# An antibody against an ArsR family regulator

A lysine, the second of two adjacent ones on a strand, faces both chains of the antibody at this site. It belongs to the target, an ArsR family transcriptional regulator from Nitrososphaeria. All structures and outcomes here are computed predictions, plausible but untested by experiment.

Target sequence: MLIINNNELKQNILTALADKEMLKILNLSMYNSKSVNDLIRESDISYTTVYRKIKWLLDKELLVIDKINLSPEGKKFTTFRSVLRSIVIRYKQNEIIVEAEKNVDLIGKIGGHFFSIHNTM

Starting antibody Fv: VH: QVQLVQSGAEVKKPGASVKVSCKASGYSFKRLRIHWVRQAPGQRLEWMGWILGFNGETKYSQKFQGRVTITRDTSASTAYMELSSLRSEDTAVYYCAGGDLLLDPINALYYWGQGTLVTVSS VL: DIQMTQSPSTLSASVGDRVTITCRASQSISDVLAWYQQKPGKAPKLLIYDADNLESGVPSRFSGSGSGTEFTLTISSLQPDDFATYYCQQGYIEPFTFGQGTKVEIK

Co-folded model of the target and the binder:
Amino acid sequence: MLIINNNELKQNILTALADKEMLKILNLSMYNSKSVNDLIRESDISYTTVYRKIKWLLDKELLVIDKINLSPEGKKFTTFRSVLRSIVIRYKQNEIIVEAEKNVDLIGKIGGHFFSIHNTM
Amino acid sequence: QVQLVQSGAEVKKPGASVKVSCKASGYSFKRLRIHWVRQAPGQRLEWMGWILGFNGETKYSQKFQGRVTITRDTSASTAYMELSSLRSEDTAVYYCAGGDLLLDPINALYYWGQGTLVTVSS
Amino acid sequence: DIQMTQSPSTLSASVGDRVTITCRASQSISDVLAWYQQKPGKAPKLLIYDADNLESGVPSRFSGSGSGTEFTLTISSLQPDDFATYYCQQGYIEPFTFGQGTKVEIK
């Protein structure tokens, strides 16, 4: 478990957890690489909403592009993974403490402003 | 909204190399697949290869494999195409074009740079 | 490599005409075909993807159809802005290949 010290990242995590649809997307993609179509089918969230929330989660580095896949019909498609696996929020003494576990099988794929190897330690 | 802006025109001698840049703005570079496509005067468009923004994986046309290298600098939101051992028949406008990894994994070219004229002459 | 052949190579038409351009692939490409418009000195512009899906912002007078090896681009009522060269492109398997183009000219 890592303590999340960046205030912007803490706010983004709290926002995502408070959003029923974002939480569902994160849960579905936590252990399995999921396409947009997988997420639509498994969540019953509308097409437009899934695209918009995936974009936000990617922008906030709570979701990552995992790989490009090939369908039997010869079409290529993107699959995604949740960056975080476990999140613990404690509210104590007028302070919010966020602890998170990164998805360890994504080491080397997680990078950017918040979660580069040297920024997330 | 999404813009691809390429480096300026180049004049090269046979046997030289050229490196063309393609800077993306208005969209996350990691969500793009950047293709390189050239068009010689009066000729059809010719695909050269692509690079994935998010991981740097490349694919090349076999016609150009061995002479073309496609790279990226994620922090600069920029892709590069370097073509070596230039010949007069490499005179063309070189385009970068972007596929959108979020919208559709199918290889349509949604976004286009303005093109870079490369002239190879002795 | 999958060869893409367009017909006709050149087409003369008047404003208001219905224009049809065909594209043939040397082997099946499913529906993974795009159509582009290109004007002199400009980059190509995507019109249609996956054979029959109109790109955002493209006028509804443009339509596409086909699958397998035979594809058609149709302009239902030609406008002055539509005089350009049109290319088909298969995106099914690398190397991605383009047709030779169809130039639509003012009669």
């Amino acid at each position: 478990m890592l303590i999340i010290n960046n205030n912007e990242l803490k706010q983004n995590i709290l926002t995502a957890l408070a959003d029923k649809e974002m939480l569902k997307i994160l849960n579905l993609s936590m252990y399995n690489s999921k396409s947009v179509n997988d997420l639509i089918r498994e969540s019953d969230i509308s097409y437009t909403t899934v695209y918009r929330k995936i974009k936000w989660l990617l922008d906030k580095e709570l979701l990552v592009i995992d790989k490009i896949n090939l369908s039997p019909e010869g079409k290529k498609f993107t699959t995604f993974r949740s960056v975080l696996r476990s999140i613990v929020i404690r509210y104590k003494q007028n302070e919010i403490i966020v602890e998170a576990e990164k998805n360890v099988d994504l080491i080397g794929k997680i990078g950017g402003h918040f979660f580069s190897i040297h920024n997330t330690m | 909204q999404v813009q691809l802006v390429q480096s300026g025109a180049e004049v090269k001698k046979p046997g030289a190399s050229v490196k063309v840049s393609c800077k993306a703005s208005g969209y996350s570079f990691k969500r793009l697949r950047i293709h390189w496509v050239r068009q010689a005067p009066g000729q059809r468009l010719e695909w050269m290869g692509w690079i994935l923004g998010f991981n740097g994986e490349t694919k090349y046309s076999q016609k150009f494999q061995g002479r073309v290298t496609i790279t990226r600098d994620t922090s600069a939101s920029t892709a590069y195409m370097e073509l070596s051992s230039l010949r007069s028949e490499d005179t063309a406008v070189y385009y970068c074009a972007g596929g959108d990894l979020l919208l559709d994994p199918i290889n349509a070219l949604y976004y286009w740079g303005q093109g870079t004229l490369v002239t190879v002459s002795s | 490599d999958i060869q893409m052949t367009q017909s006709p190579s050149t087409l003369s038409a008047s404003v208001g005409d219905r224009v049809t351009i065909t594209c043939r692939a040397s082997q099946s490409i499913s529906d993974v075909l795009a159509w582009y418009q290109q004007k002199p000195g400009k980059a190509p512009k995507l019109l249609i993807y996956d054979a029959d899906n109109l790109e955002s912002g493209v006028p509804s007078r443009f339509s596409g159809s086909g699958s397998g090896t035979e594809f058609t681009l149709t302009i239902s009522s030609l406008q002055p802005d539509d005089f350009a060269t049109y290319y088909c492109q298969q995106g099914y398997i690398e190397p991605f290949t383009f047709g030779q183009g169809t130039k639509v000219e003012i009669k």

Numbering runs sequentially along each chain. Antibody residues are marked VH or VL, and unmarked residues belong to the target.

That lysine, Lys76, starts out near VH Arg33 and paired with VL Glu94, while Lys75 pairs with VL Asp31. VH loops cover the nonpolar strand residues Ile65, Ile68 and Phe80 and a helical face bearing Tyr51, Lys55, Leu58 and Asp59.

## Lys76 and the helical face

The first variant, VH I106D, replaces a CDR-H3 isoleucine that only grazes Lys76. Computed binding goes down sharply. No reliable bound arrangement emerges, so the cause is uncertain, but the position may need a nonpolar side chain despite the nearby positive charge.

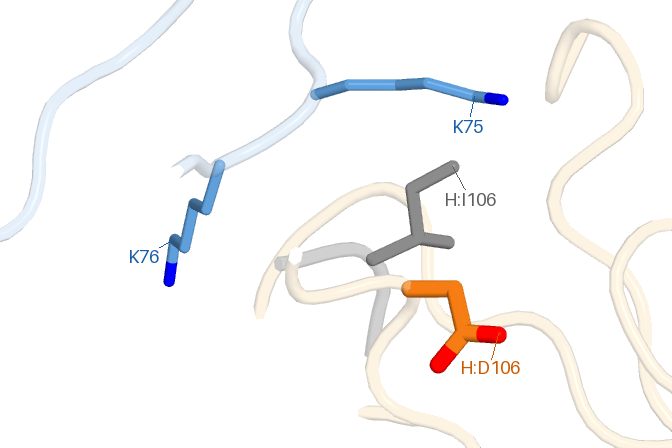
VH I106D beside Lys75 and Lys76, with the old side chain gray, the new one orange and target residues blue. Dashes in these pictures mark polar contacts in a single prediction; the text follows the consensus of the predictions, so the two can differ.

VH R31Y changes a CDR-H1 arginine that lies against Lys55 and Leu58, hydrogen-bonds to the Lys55 backbone and forms a salt bridge with Asp59. The substitution is predicted to strengthen binding and is carried forward. Tyrosine still rests on Leu58 and hydrogen-bonds to both the side chain and backbone of Asp59. It probably helps by engaging that acid without holding a positive charge beside Lys55.

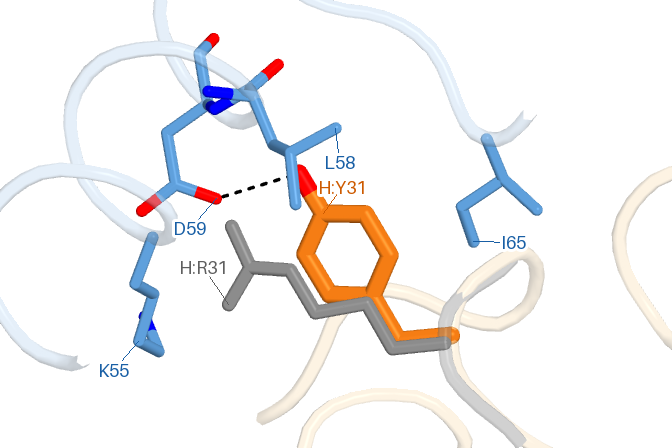
VH R31Y with Lys55, Leu58, Asp59 and Ile65.

VH N107G removes a CDR-H3 side chain in only light contact with Lys76. This variant is expected to be a much weaker binder than the best design so far. Its position on the target is unresolved; glycine's flexibility may unsettle the loop.

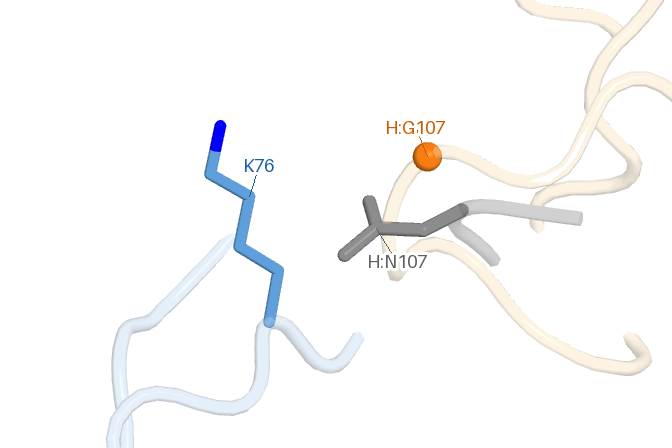
VH N107G next to Lys76.

## From Ile68 to the lysine pair

In CDR-H2, VH L52V shortens a leucine resting on Ile68. Computed binding goes down, so leucine stays. Valine still reaches Ile68, and VH Leu101 gains contact there too, leaving the decline without a clear explanation.

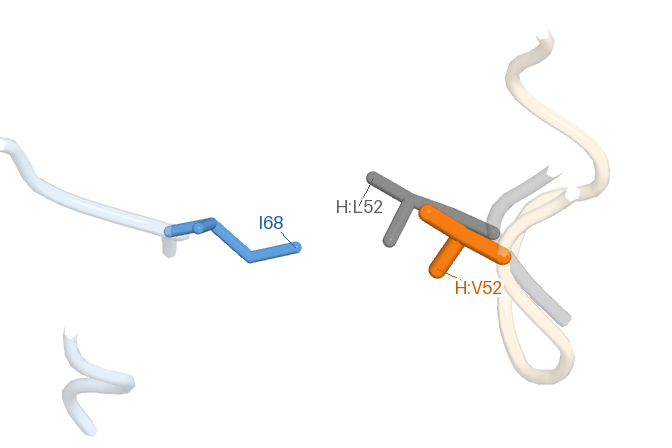
VH L52V next to Ile68.

VL S30N alters a CDR-L1 serine that just brushes Glu73. Computed binding goes up, making this the best design so far. Asparagine hydrogen-bonds to the Glu73 backbone, probably because its amide reaches farther than the serine hydroxyl.

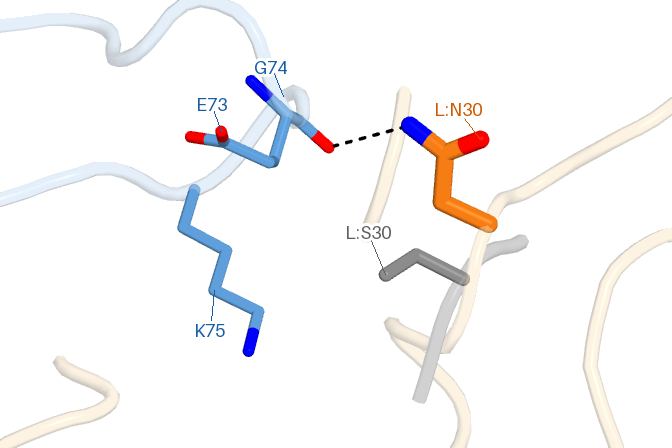
VL S30N with Glu73, Gly74 and Lys75.

VH L103S/VL D31T replaces both a leucine lying against Tyr51 and the aspartate paired with Lys75. Together they are predicted to weaken binding greatly, and neither is kept. Serine makes no lasting contact and threonine scarcely reaches Lys75, although CDR-H3 gains hydrogen bonds to Tyr51 and the Lys76 backbone. The lost packing, the lost salt bridge or both could be responsible.

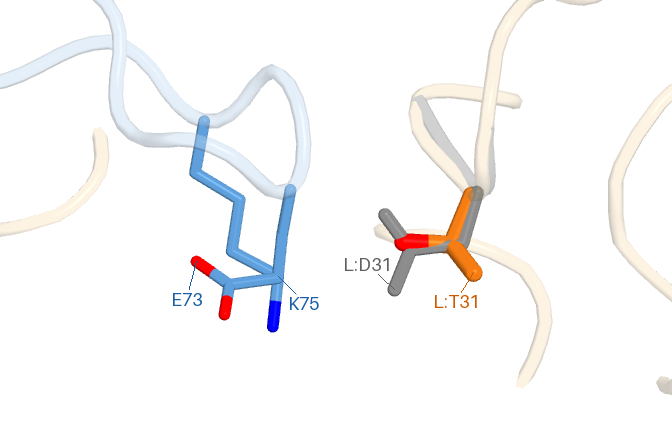
VL D31T near Glu73 and Lys75, with the old binder superimposed on the new pose.

## CDR-H3 and the flanking loops

VH I106L swaps isomers at a position that, in the best design so far, nestles against Ile68, Lys76 and Phe77. A weaker binder is expected, and isoleucine is retained. Leucine gives up that packing for a main-chain hydrogen bond with Lys76, while VH Pro105 meets Lys75 and VH Asn107 bonds to the target backbone. Isoleucine's branching may suit the loop's shape better.

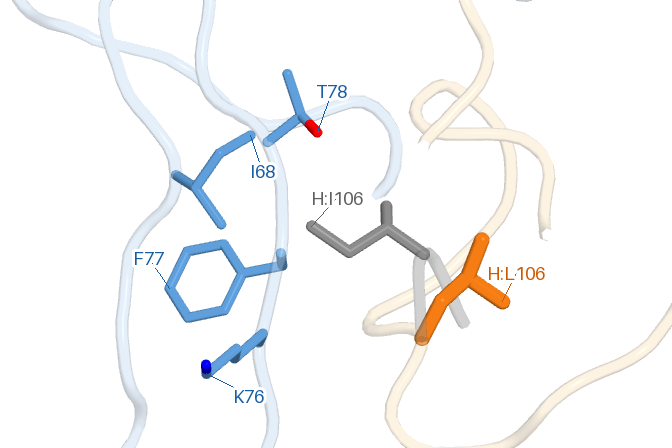
VH I106L among Ile68, Lys76, Phe77 and Thr78.

VH N107H puts a ring in place of the asparagine that skims Lys76. Computed binding falls, and the variant is set aside. Histidine only grazes Lys75 and Lys76, so contacts explain little. With glycine also disfavored, asparagine may be supporting the loop's conformation.

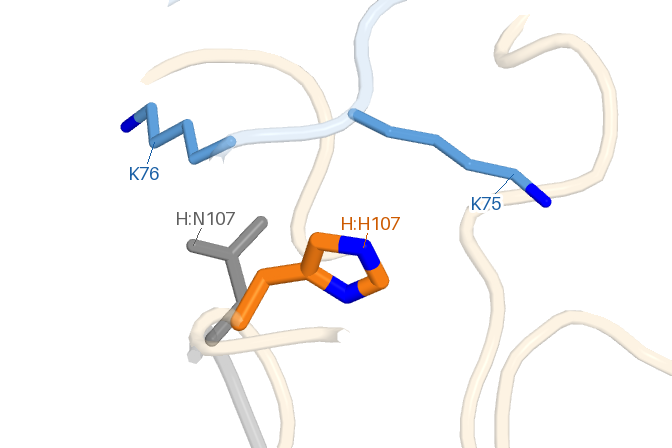
VH N107H beside Lys75 and Lys76.

VH Y27F/L103M changes a tyrosine lying on Lys55 and the leucine on Tyr51. The pair is predicted to weaken binding and is dropped. Phenylalanine keeps the Lys55 contact, but methionine finds no stable partner. VH Tyr31 also trades its contacts with Lys55 and Asp59 for ones with Ile65 and the Leu58 backbone. These shifts may account for the loss, though neither substitution is tested alone.

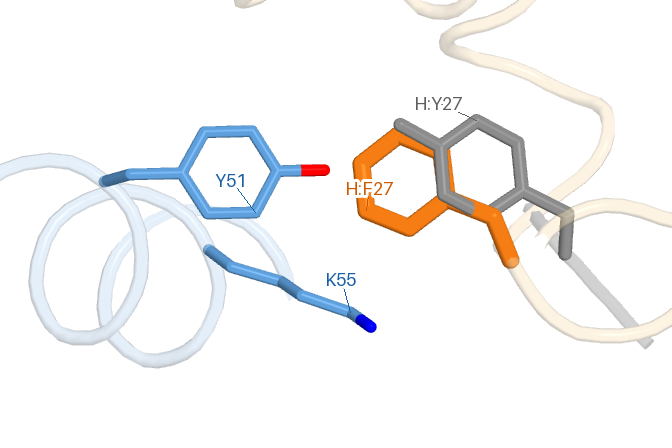
VH Y27F with Tyr51 and Lys55.

VL N30M replaces the asparagine bonded to the Glu73 backbone. The result is expected to bind more weakly, so asparagine remains. Methionine leans on Glu73 but cannot donate the hydrogen bond, which supports the idea that this bond is what favors asparagine.

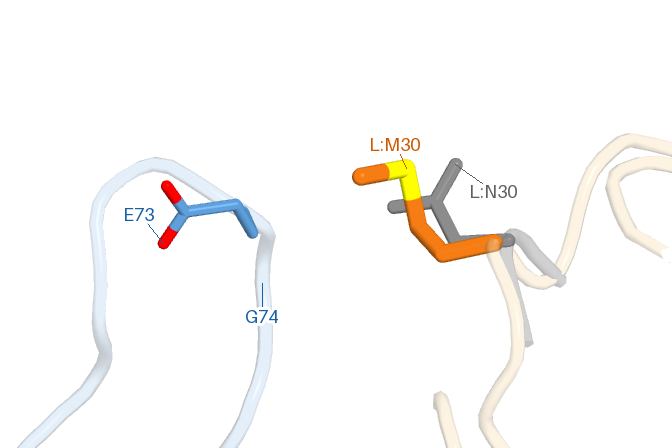
VL N30M beside Glu73 and Gly74.

## Around Gly74, Lys75 and Lys76

VH R33E/VL V32I changes the arginine near Lys76 and a valine touching Lys75. Computed binding goes up markedly, and both substitutions are carried forward. Glutamate forms a salt bridge with Lys76, which loses its pairing with VL Glu94, and isoleucine covers Gly74 as well as Lys75. Some CDR-H3 packing also shifts. Turning repulsion into attraction is a plausible reason, but its share cannot be separated from that of the larger VL side chain.

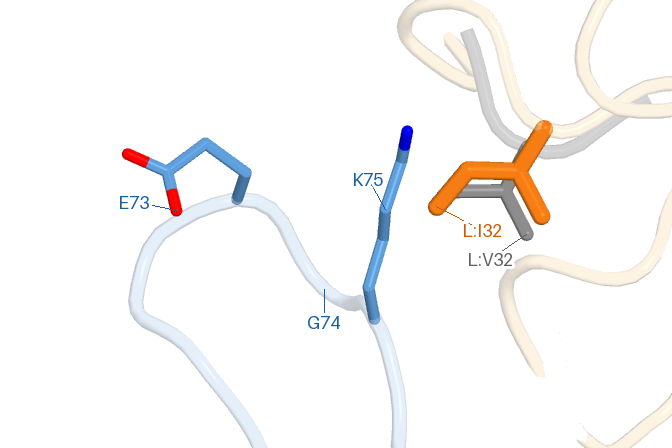
VL V32I with Glu73, Gly74 and Lys75.

## The helical face and neighboring strands

VH L102I rebranches a leucine that now touches Lys55, Leu58 and Phe80. This is predicted to weaken binding and is not adopted. Isoleucine keeps Phe80 and meets Tyr51 but leaves Lys55 and Leu58, while VH Leu101 comes away from Ile65 and Ile68. Branching nearer the backbone may disturb the fit of both residues.

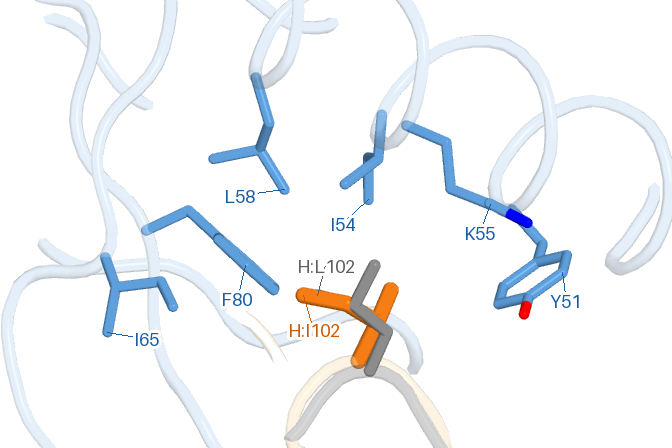
VH L102I among Tyr51, Ile54, Lys55, Leu58, Ile65 and Phe80.

VH K30T replaces a lysine hydrogen-bonded to the Leu58 backbone. Computed binding is essentially unchanged, and the best design so far keeps lysine. Threonine merely brushes Ile65, suggesting that the lost bond contributes little.

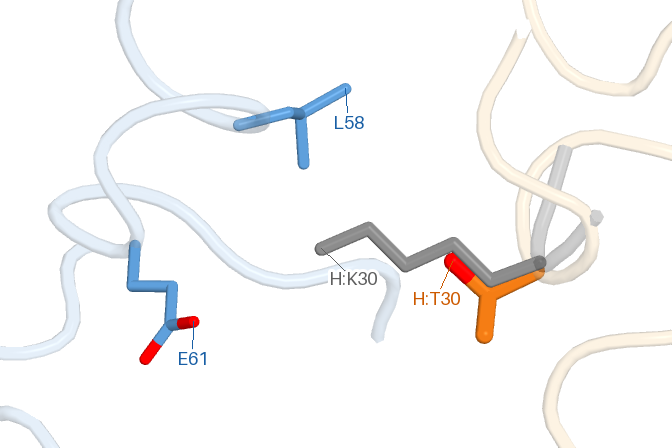
VH K30T near Leu58 and Glu61.

VH I106L/A108S alters the isoleucine now resting on Lys76 and Phe77, plus an alanine with no persistent target contact. The variant is expected to be a weaker binder and is discarded. Leucine retains both partners and adds a main-chain hydrogen bond with Lys76, while serine stays unengaged. VH Leu101 loses Ile68 as other contacts form. The cause is unclear, though the outcome agrees with that of VH I106L alone.

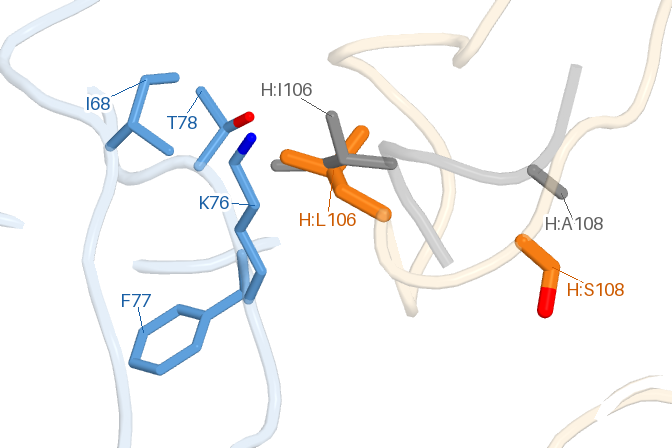
VH I106L/A108S with Ile68, Lys76, Phe77 and Thr78.

VH Y31H exchanges the tyrosine that lies on Leu58 and bonds to Asp59. Computed binding goes down, and tyrosine stays. Histidine preserves the Leu58 contact but lacks the hydrogen bonds to Asp59, probably because it is too short to span both residues.

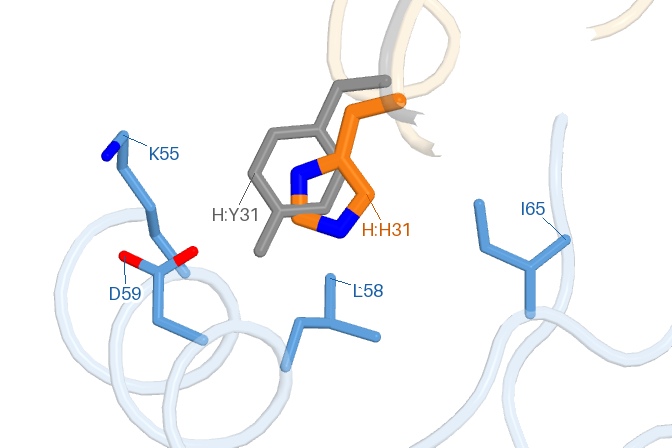
VH Y31H with Lys55, Leu58, Asp59 and Ile65.

VH K30T/L103T replaces the lysine bonded to the Leu58 backbone and a leucine that by now only skims Tyr51. Predicted binding holds about level, and the pair is not taken up. VH Thr30 grazes Ile65, and VH Thr103 has no lasting partner. Neither original side chain seems essential in this background.

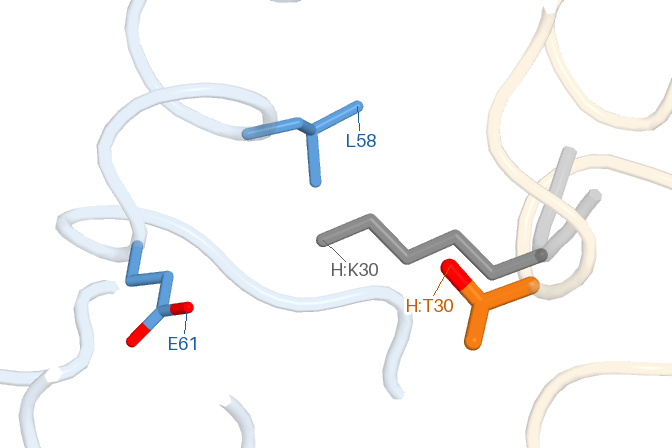
VH K30T, from the paired substitution, near Leu58 and Glu61.

## The interface as a whole

The best design overall combines VH R31Y/R33E with VL S30N/V32I. Its interface is modelled with confidence, and it is expected to be a far stronger binder than the starting antibody.

Final sequence: VH: QVQLVQSGAEVKKPGASVKVSCKASGYSFKYLEIHWVRQAPGQRLEWMGWILGFNGETKYSQKFQGRVTITRDTSASTAYMELSSLRSEDTAVYYCAGGDLLLDPINALYYWGQGTLVTVSS VL: DIQMTQSPSTLSASVGDRVTITCRASQSINDILAWYQQKPGKAPKLLIYDADNLESGVPSRFSGSGSGTEFTLTISSLQPDDFATYYCQQGYIEPFTFGQGTKVEIK

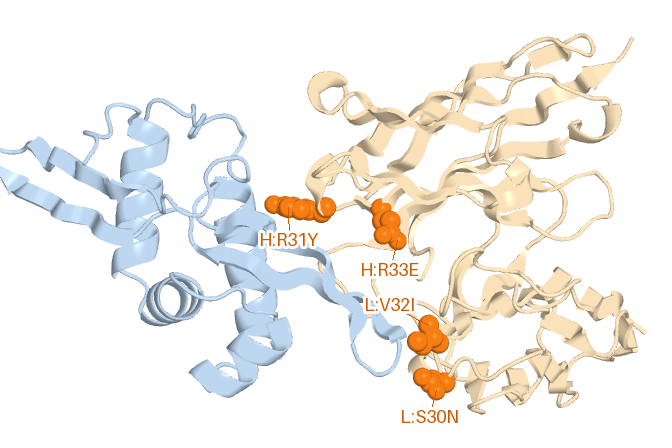
The final complex, with the target pale blue, the binder pale orange and side chains that differ from the start as orange spheres.

The predictions favor acids facing the target's lysine pair: VH Glu33 at Lys76, and VL Asp31 and VL Asp50 at Lys75. Beside them, VL Ile32 and VL Tyr92 cover Gly74. They also favor hydrogen-bonding side chains with enough reach, VL Asn30 for the Glu73 backbone and VH Tyr31 for Asp59.

Nonpolar packing comes from VH Phe54 and VH Leu101 on Ile65 and Ile68, VH Leu102 on Leu58 and Phe80, and VH Ile106 on Lys76 and Phe77. Shape appears to matter, since even conservative substitutions at VH 52, 102 and 106 lower computed binding. VH 30 is more tolerant, as VH 103 appears to be in the final design.

The predictions argue against positive charges beside the target's lysines, against aspartate at VH 106, and against glycine or histidine in place of VH Asn107, however slight its contact looks.